Side-chain changes in a nanobody directed at an acidic surface of ribonuclease VapC

The site on ribonuclease VapC from Haladaptatus sp. R4 posed the problem of covering a surface crowded with carboxylates. These groups offer salt bridges but are costly to strip of water, and here they lay interspersed with aromatic and aliphatic side chains on helices and loops. The binder was a nanobody of 124 residues, numbered sequentially rather than by an antibody scheme. All structures and binding outcomes were computed predictions, and none was measured experimentally.

Target sequence: MYGKALANSKARDSEKPTKNSAKNLTRISKRDRMNCLDSSFLIDYLEGDDGAQAWLDDREDTMLATTTVALYETYRGVLWSHSPMTMDDVFDTFDWATVLDFDETAARESAQIQRELRENGTPVGTPDVMIGAIVRSIGGTVVTRDSDFDYIRGVDVENY

Starting nanobody sequence: QVQLQESGGGLVQAGDSLRLSCAASGRTSRILVMGWFRQAPGKEREFVAGIKVRSGSTHYADFVKGRFTISRDNVKNTVYLQMNSLKPEDTAVYYCAAARTFRDIGAEKNYNYWGQGTQVTVSS

Co-folded model of the target and the binder:
């Protein structure tokens, strides 16, 4: 397996019913945040990493996301490697996940994140910025092993 | 979570055919590969055949040599092993297994769920 894309690789709030569910408030604070799997998670899972496998096993009933950017990095990695795995195999592996597009809102958010990173002197690779932008724009959590996401303000990070 | 039930085993004579079936039930949405393994008396369990459940792509152990064919009924979540030209050396307990990874379809360690097995006995 080659590089980060292969080496290795995951949530409007309108007013909630208050009574059936004092628990609804608790659910909003944690269970409704979208966990978004980055390319490191996707690649680790495809390679059989025990941590990635266990993380998903604990969340069989949870709605999870990934991004078109993370999928691109994963597809690129599979095509670069000598693995018999195809892009269709990658898609089939993660077809239970919601796929978040890199859209115009994410493009704006990416530009703002890059400016923030430049001001802080903490460069982060463009794909990670784009993933972070998607996640930040929906108030979600990125699931990753990559510490670079720690430099992106306003994005919760979960490791596996 | 995922239950696998084999059927179709039995006693046959050399040269005969058998068709094994494996029905999968439960939470099958993350299953990517279904396969057959076998274990002869006194031997290690070994890979026979596997199928990618979405694409239908197949993979076979070398000893199969075109005698066995794996297939799947997508509607019934059922996998079949058609075994032709059976030999006494094919005598074994045959196990259905399911995996959540495409990583090394022939490796037993990558299969998460297992059936109880069905006996195939091929007499001379």
């Amino acid at each position: 397996m080659y590089g980060k894309a292969l080496a290795n690789s995951k949530a409007r709030d309108s007013e909630k019913p208050t009574k059936n569910s004092a628990k609804n408030l608790t659910r909003i604070s944690k269970r409704d945040r979208m966990n978004c799997l980055d390319s490191s998670f996707l690649i680790d899972y495809l390679e059989g990493d025990d941590g990635a496998q266990a993380w998903l096993d604990d969340r069989e009933d949870t709605m999870l996301a990934t991004t078109t950017v993370a999928l691109y990095e994963t597809y690129r990695g599979v095509l670069w490697s000598h693995s018999p795995m195809t892009m269709d195999d990658v898609f089939d592996t993660f077809d239970w996940a919601t796929v978040l597009d890199f859209d115009e809102t994410a493009a704006r958010e990416s530009a703002q994140i890059q400016r923030e990173l430049r001001e802080n002197g903490t460069p982060v690779g463009t794909p990670d910025v784009m993933i972070g932008a998607i996640v930040r724009s929906i108030g979600g959590t990125v699931v990753t092993r990559d510490s670079d996401f720690d430099y992106i303000r306003g994005v919760d990070v979960e490791n596996y | 979570q995922v239950q696998l039930q084999e059927s179709g085993g039995g006693l046959v004579q050399a040269g005969d055919s058998l068709r094994l079936s494996c029905a999968a039930s439960g939470r099958t949405s993350r299953i990517l590969v279904m396969g057959w393994f076998r274990q002869a008396p006194g031997k290690e369990r070994e890979f026979v055949a596997g199928i990618k459940v979405r694409s239908g792509s197949t993979h076979y152990a070398d000893f199969v040599k075109g005698r066995f064919t794996i297939s799947r009924d997508n509607v019934k979540n059922t996998v079949y092993l058609q075994m032709n030209s059976l030999k006494p050396e094919d005598t074994a307990v045959y196990y259905c297994a399911a995996a959540r990874t495409f990583r090394d379809i022939g490796a037993e360690k990558n299969y998460n769920y297992w059936g109880q097995g069905t006996q195939v006995t091929v007499s001379s």

In the starting model, binder Arg27 in CDR1 formed salt bridges with target Glu60 and Asp61, and binder Lys52 in CDR2 paired with target Asp89. Other residues from all three CDR loops completed the interface. Each design was built from the reference, meaning the best design up to that point, and compared with it.

Design 1 changed binder Arg100 to Pro in CDR3. The arginine had formed salt bridges with target Asp57 and Glu60 and a backbone hydrogen bond with target Tyr45. In summary, the mutation was a predicted setback, and the starting design remained the reference. No reliable pose emerged from which to read new contacts. Proline lacks both the charge and the backbone NH of arginine and restricts loop geometry, any of which could have mattered.

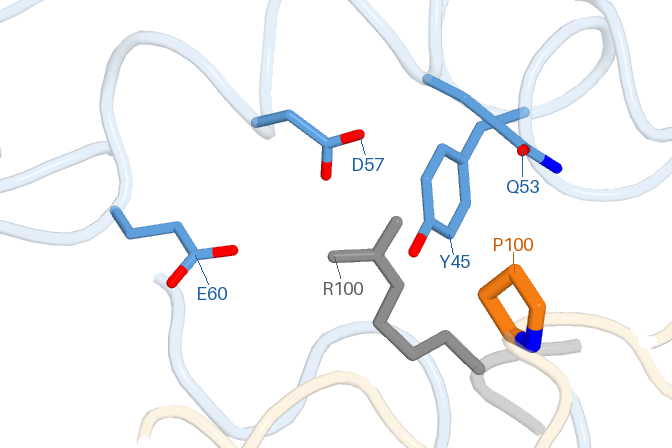
Arg100 to Pro with target Tyr45, Gln53, Asp57 and Glu60, showing the old side chain in gray, the new one in orange and target residues in blue. Dashes in these pictures mark polar contacts in a single prediction; the description keeps to bonds found in a majority of the models.

Design 2 combined binder Ser29 to Leu in CDR1 with Asn112 to Asp in CDR3. Neither original residue had a persistent contact with the target. The pair likely made the nanobody a tighter binder in the model, and both were carried forward. Leu29 lay against target Trp96, while Asp112 still had no lasting contact. Covering the indole ring with a nonpolar side chain was a plausible source of the gain, but the mutations were not tested separately.

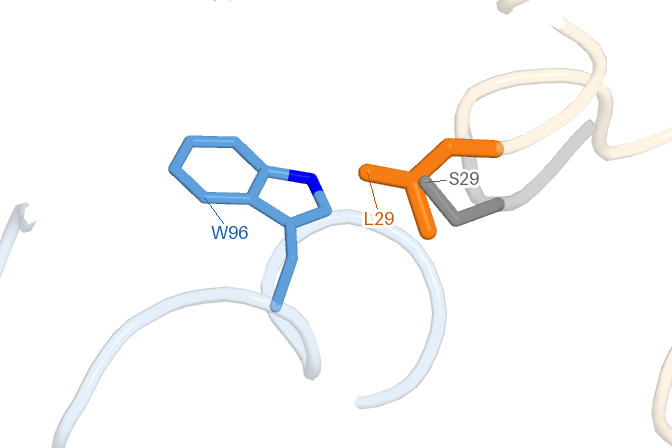
Ser29 to Leu with target Trp96.

Design 3 changed binder Arg54 to Lys in CDR2, where the arginine had rested against target Asp92 and formed a salt bridge with Asp95. Predicted binding surpassed that of the reference, and the lysine was retained. It kept the salt bridge, lay against both aspartates and added a hydrogen bond to the Asp92 backbone. Its compact ammonium group may have fitted there more easily than the broad guanidinium.

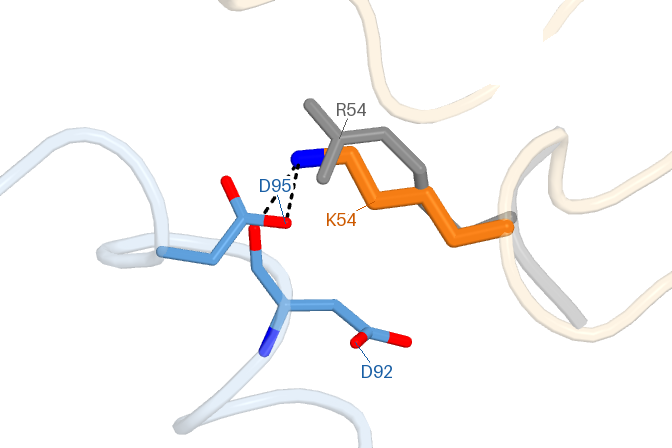
Arg54 to Lys with target Asp92 and Asp95.

Design 4 changed binder Arg103 to Val in CDR3, replacing a side chain that had lain along target Glu47. The variant was flagged as probably looser in predicted binding and was set aside. Valine only grazed target Leu46, Glu47 and Met85. It was presumably too short to maintain the contact, and it removed a positive charge near a carboxylate.

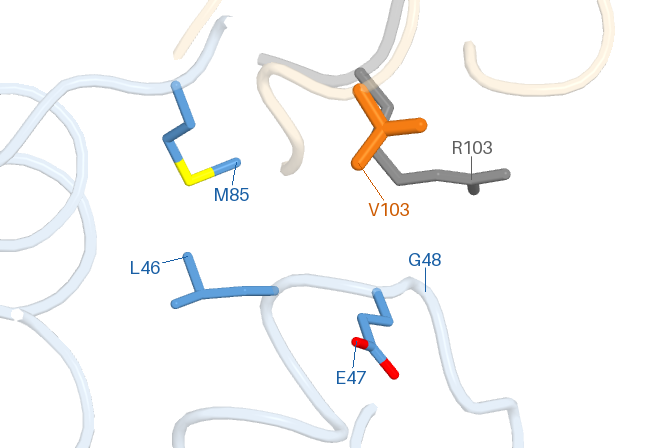
Arg103 to Val with target Leu46, Glu47, Gly48 and Met85.

Design 5 changed binder Thr101 to Leu in CDR3. The threonine had made only marginal contact with target Leu46. With this mutation applied, predicted binding was enhanced, and the design became the reference. Leu101 settled against target Tyr45. Binder Arg30 left target Trp96 and gained a hydrogen bond to Tyr45 and a salt bridge with Asp57, while binder Arg103 ceased to lie along Glu47. The longer nonpolar side chain probably helped by reaching the tyrosine ring, although the rearrangement of Arg30 may also have contributed.

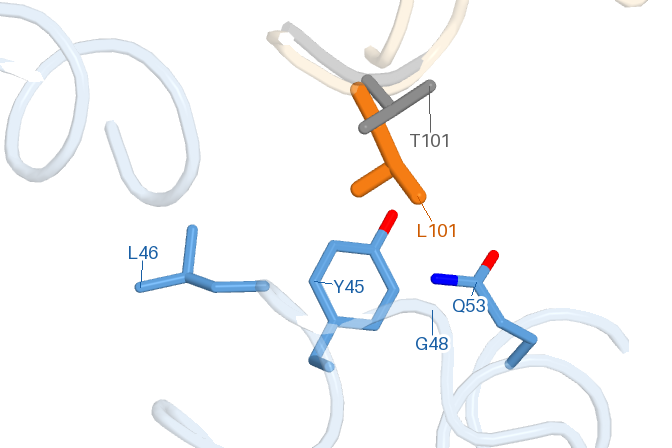
Thr101 to Leu with target Tyr45, Leu46, Gly48 and Gln53.

Design 6 changed binder Leu101 to Pro, at the position resting on target Tyr45. As a result, computed affinity decreased sharply, and leucine was kept. Proline merely brushed target Tyr45, Leu46 and Gln53. Binder Arg30 returned to Trp96 and lost its bonds to Tyr45 and Asp57, and binder Lys54 lost its backbone hydrogen bond, although binder Phe102 gained contact with target Met85. Short reach and a constrained backbone may together have unsettled the neighboring loops.

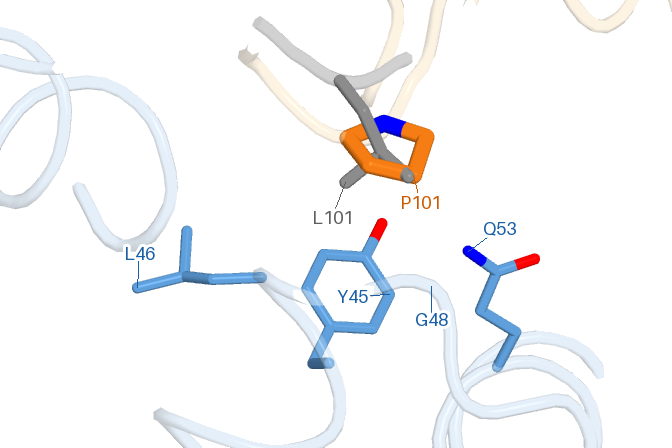
Leu101 to Pro with target Tyr45, Leu46, Gly48 and Gln53.

Design 7 changed binder Leu101 to Phe, again replacing the side chain against target Tyr45. The predicted result was a setback, and the reference stood. Phenylalanine lay against both Tyr45 and Gln53, so lost contact did not explain the outcome. The rigid, flat ring may have fitted less comfortably than leucine.

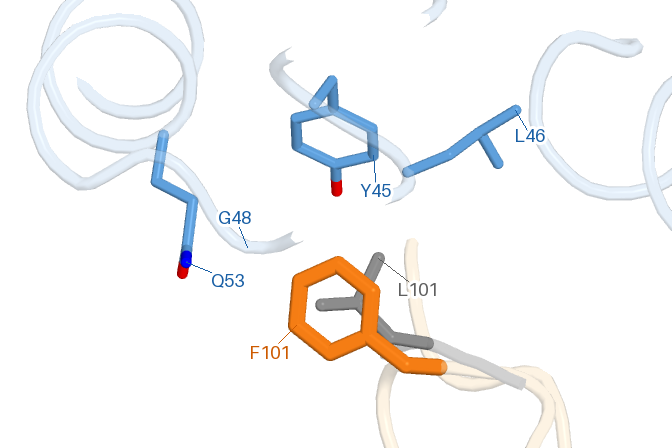
Leu101 to Phe with target Tyr45, Leu46, Gly48 and Gln53.

Design 8 changed binder Phe102 to Ile in CDR3, where the ring had spanned target Asp89 and Asp92. The model indicated that this likely made a looser binder, and it was not retained. Isoleucine reached only Asp89. Binder Arg30 lost its bonds to target Tyr45 and Glu60, and binder Lys54 its hydrogen bond to the Asp92 backbone. The breadth of the phenyl ring appeared to matter, perhaps because it also steadied nearby polar contacts.

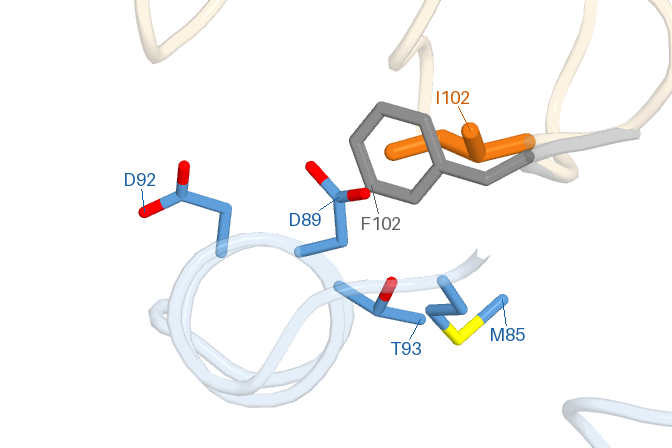
Phe102 to Ile with target Met85, Asp89, Asp92 and Thr93.

Design 9 changed binder Leu32 to Gln in CDR1. The leucine had sat against target Thr93. Predicted binding trailed that of the reference, which was kept. Glutamine only skimmed target Asp92 and Thr93. Binder Arg27 lost its salt bridge with Asp61, binder Phe102 shifted from Asp92 toward Met85, and binder Lys52 drew against Asp89. A polar amide was probably a poor substitute for nonpolar contact with the threonine.

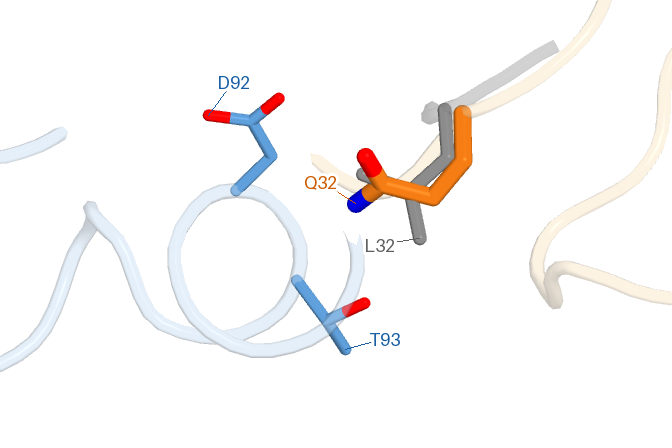
Leu32 to Gln with target Asp92 and Thr93.

Design 10 changed binder Phe102 to His, exchanging the ring that covered target Asp89 and Asp92. The prediction flagged it as probably looser than the reference, and phenylalanine stayed. Histidine contacted only Asp89. Binder Arg100 gained a hydrogen bond to target Gln53, but Arg30 lost its bonds to Tyr45 and Asp57, and Lys54 its backbone hydrogen bond. As with isoleucine, the smaller side chain seemed unable to span both aspartates, so aromatic character alone was apparently insufficient.

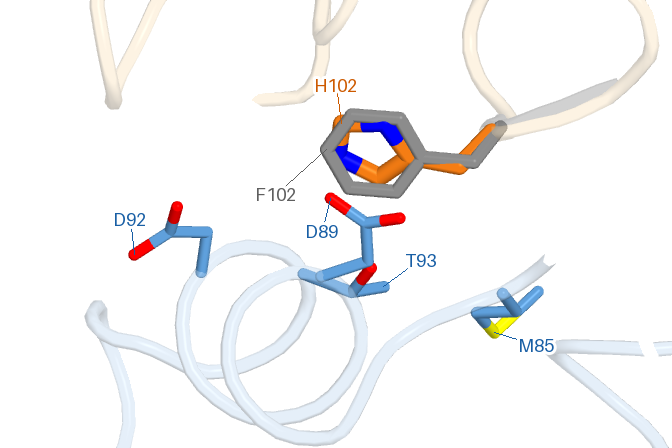
Phe102 to His with target Met85, Asp89, Asp92 and Thr93.

Design 11 changed binder Ser55 to Phe in CDR2, where serine had been in faint contact with target Asp92. With this mutation applied, modelled binding was greatly reduced, and the design was discarded. The ring lay against target Asp88. The contacts did not account for so large a decline, though a bulky hydrophobe may have crowded the loop or shielded a carboxylate from water.

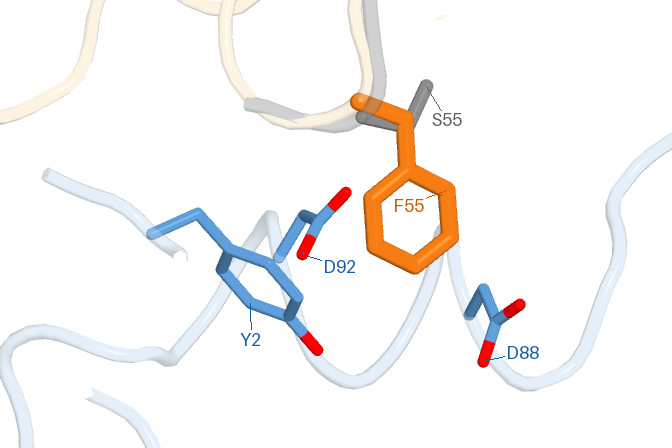
Ser55 to Phe with target Tyr2, Asp88 and Asp92.

Design 12 changed binder Leu32 to Arg, at the position against target Thr93. As a result, predicted affinity decreased, and leucine was kept. Arginine lay along target Asp92 and Thr93, hydrogen-bonded to their backbones and formed a salt bridge with Asp95, while binder Arg100 gained a hydrogen bond to Gln53. However, the salt bridges from binder Arg27 to Asp61 and from Arg30 to Glu60 disappeared, as did the Lys54 backbone hydrogen bond. Arg32 may have competed with Lys54 for the same partners. Together with glutamine, it suggested that this position suited a nonpolar residue.

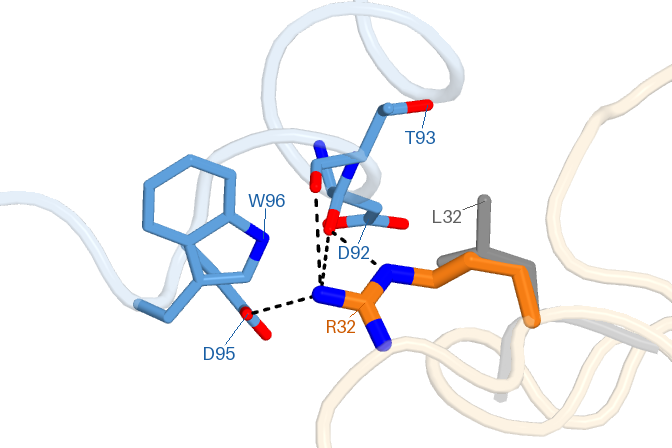
Leu32 to Arg with target Asp92, Thr93, Asp95 and Trp96.

Design 13 changed binder Ser55 to Asp, replacing the light contact with target Asp92. The computed outcome was a setback, and serine remained. The new carboxylate sat close to that of Asp92. Binder Arg27 lost its bridge to Asp61, Leu29 its contact with Trp96, and Lys54 its backbone hydrogen bond. Charge repulsion was a likely cause, and the two substitutions at position 55 together pointed to a small, neutral residue.

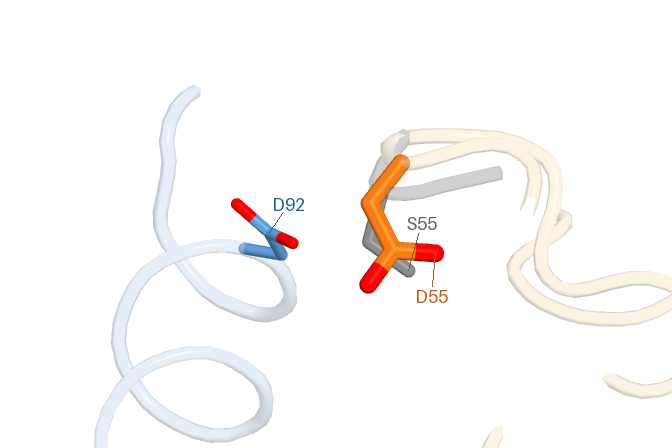
Ser55 to Asp with target Asp92.

Design 14 changed binder Leu101 to Ser, removing the hydrophobe against target Tyr45. This likely loosened binding in the model, and the reference was unchanged. Serine made no persistent contact. Binder Arg30 moved back to Trp96 and lost its bonds to Tyr45, Asp57 and Glu60, while binder Lys52 and Arg103 regained close contact with Asp89 and Glu47, respectively. Position 101 thus seemed to need enough nonpolar length to reach the tyrosine, without the bulk of phenylalanine.

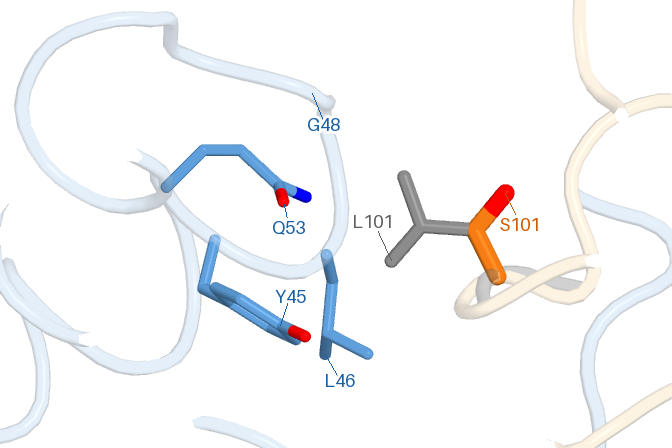
Leu101 to Ser with target Tyr45, Leu46, Gly48 and Gln53.

Design 15 combined binder Arg30 to Met in CDR1 with Phe102 to Lys in CDR3. Arg30 had hydrogen-bonded to target Tyr45 and Gln53, formed salt bridges with Asp57 and Glu60, and lain against Tyr45, Leu56 and Glu60. Phe102 had covered target Asp89 and Asp92. Predicted binding trailed far behind that of the reference, and neither mutation was kept. Met30 contacted Leu56 and Trp96, and Lys102 formed salt bridges with both aspartates. Binder Leu29 lost Trp96, and Arg27 traded its salt bridges for a hydrogen bond to the target Arg59 backbone. Binder Leu32 and Arg100 gained contact with Asp92 and Gln53, respectively. The new interactions apparently could not replace the Arg30 network and the phenyl ring, but the decline could not be assigned to either mutation alone.

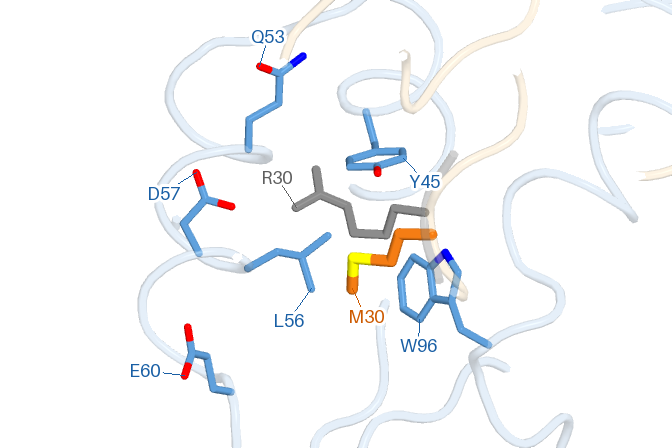
Arg30 to Met with target Tyr45, Gln53, Leu56, Asp57, Glu60 and Trp96.

The best design overall was design 5, carrying Ser29 to Leu, Arg54 to Lys, Thr101 to Leu and Asn112 to Asp. It was predicted to bind far better than the starting nanobody, with moderate confidence in the modelled interface.

Final nanobody sequence: QVQLQESGGGLVQAGDSLRLSCAASGRTLRILVMGWFRQAPGKEREFVAGIKVKSGSTHYADFVKGRFTISRDNVKNTVYLQMNSLKPEDTAVYYCAAARLFRDIGAEKNYDYWGQGTQVTVSS

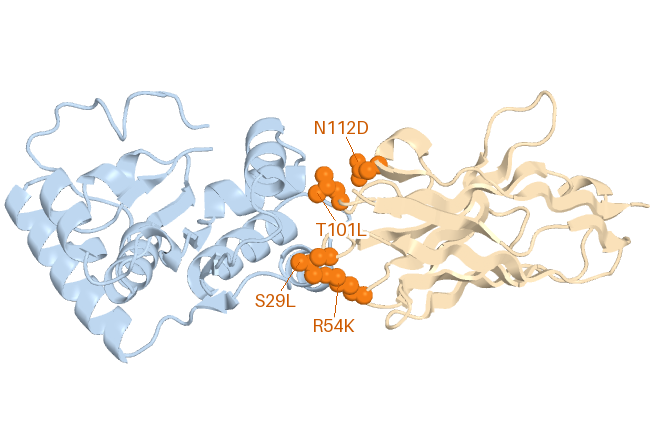
The whole final complex, with the target in pale blue, the binder in pale orange and side chains that differ from the start as orange spheres.

Overall, the predictions favored long, positively charged binder residues facing the target's carboxylates. Arg27, Arg30 and Arg100 served the Asp57, Glu60 and Asp61 cluster, Lys52 paired with Asp89, and Arg103 hydrogen-bonded to the Glu47 backbone. At position 54, beside target Asp92 and Asp95, lysine was preferred to arginine. Among these charges the predictions favored closely fitted nonpolar side chains: leucine at 101 against Tyr45, leucine at 32 against Thr93, phenylalanine at 102 across Asp89 and Asp92, and probably leucine at 29 against Trp96.

The predictions argued against proline at binder positions 100 and 101, serine or phenylalanine at 101, smaller residues at 102, valine at 103, polar residues at 32, and bulk or negative charge at 55. Even on this acidic surface, designs that gained salt bridges at the expense of fitted nonpolar residues and established bonds were predicted to bind less well.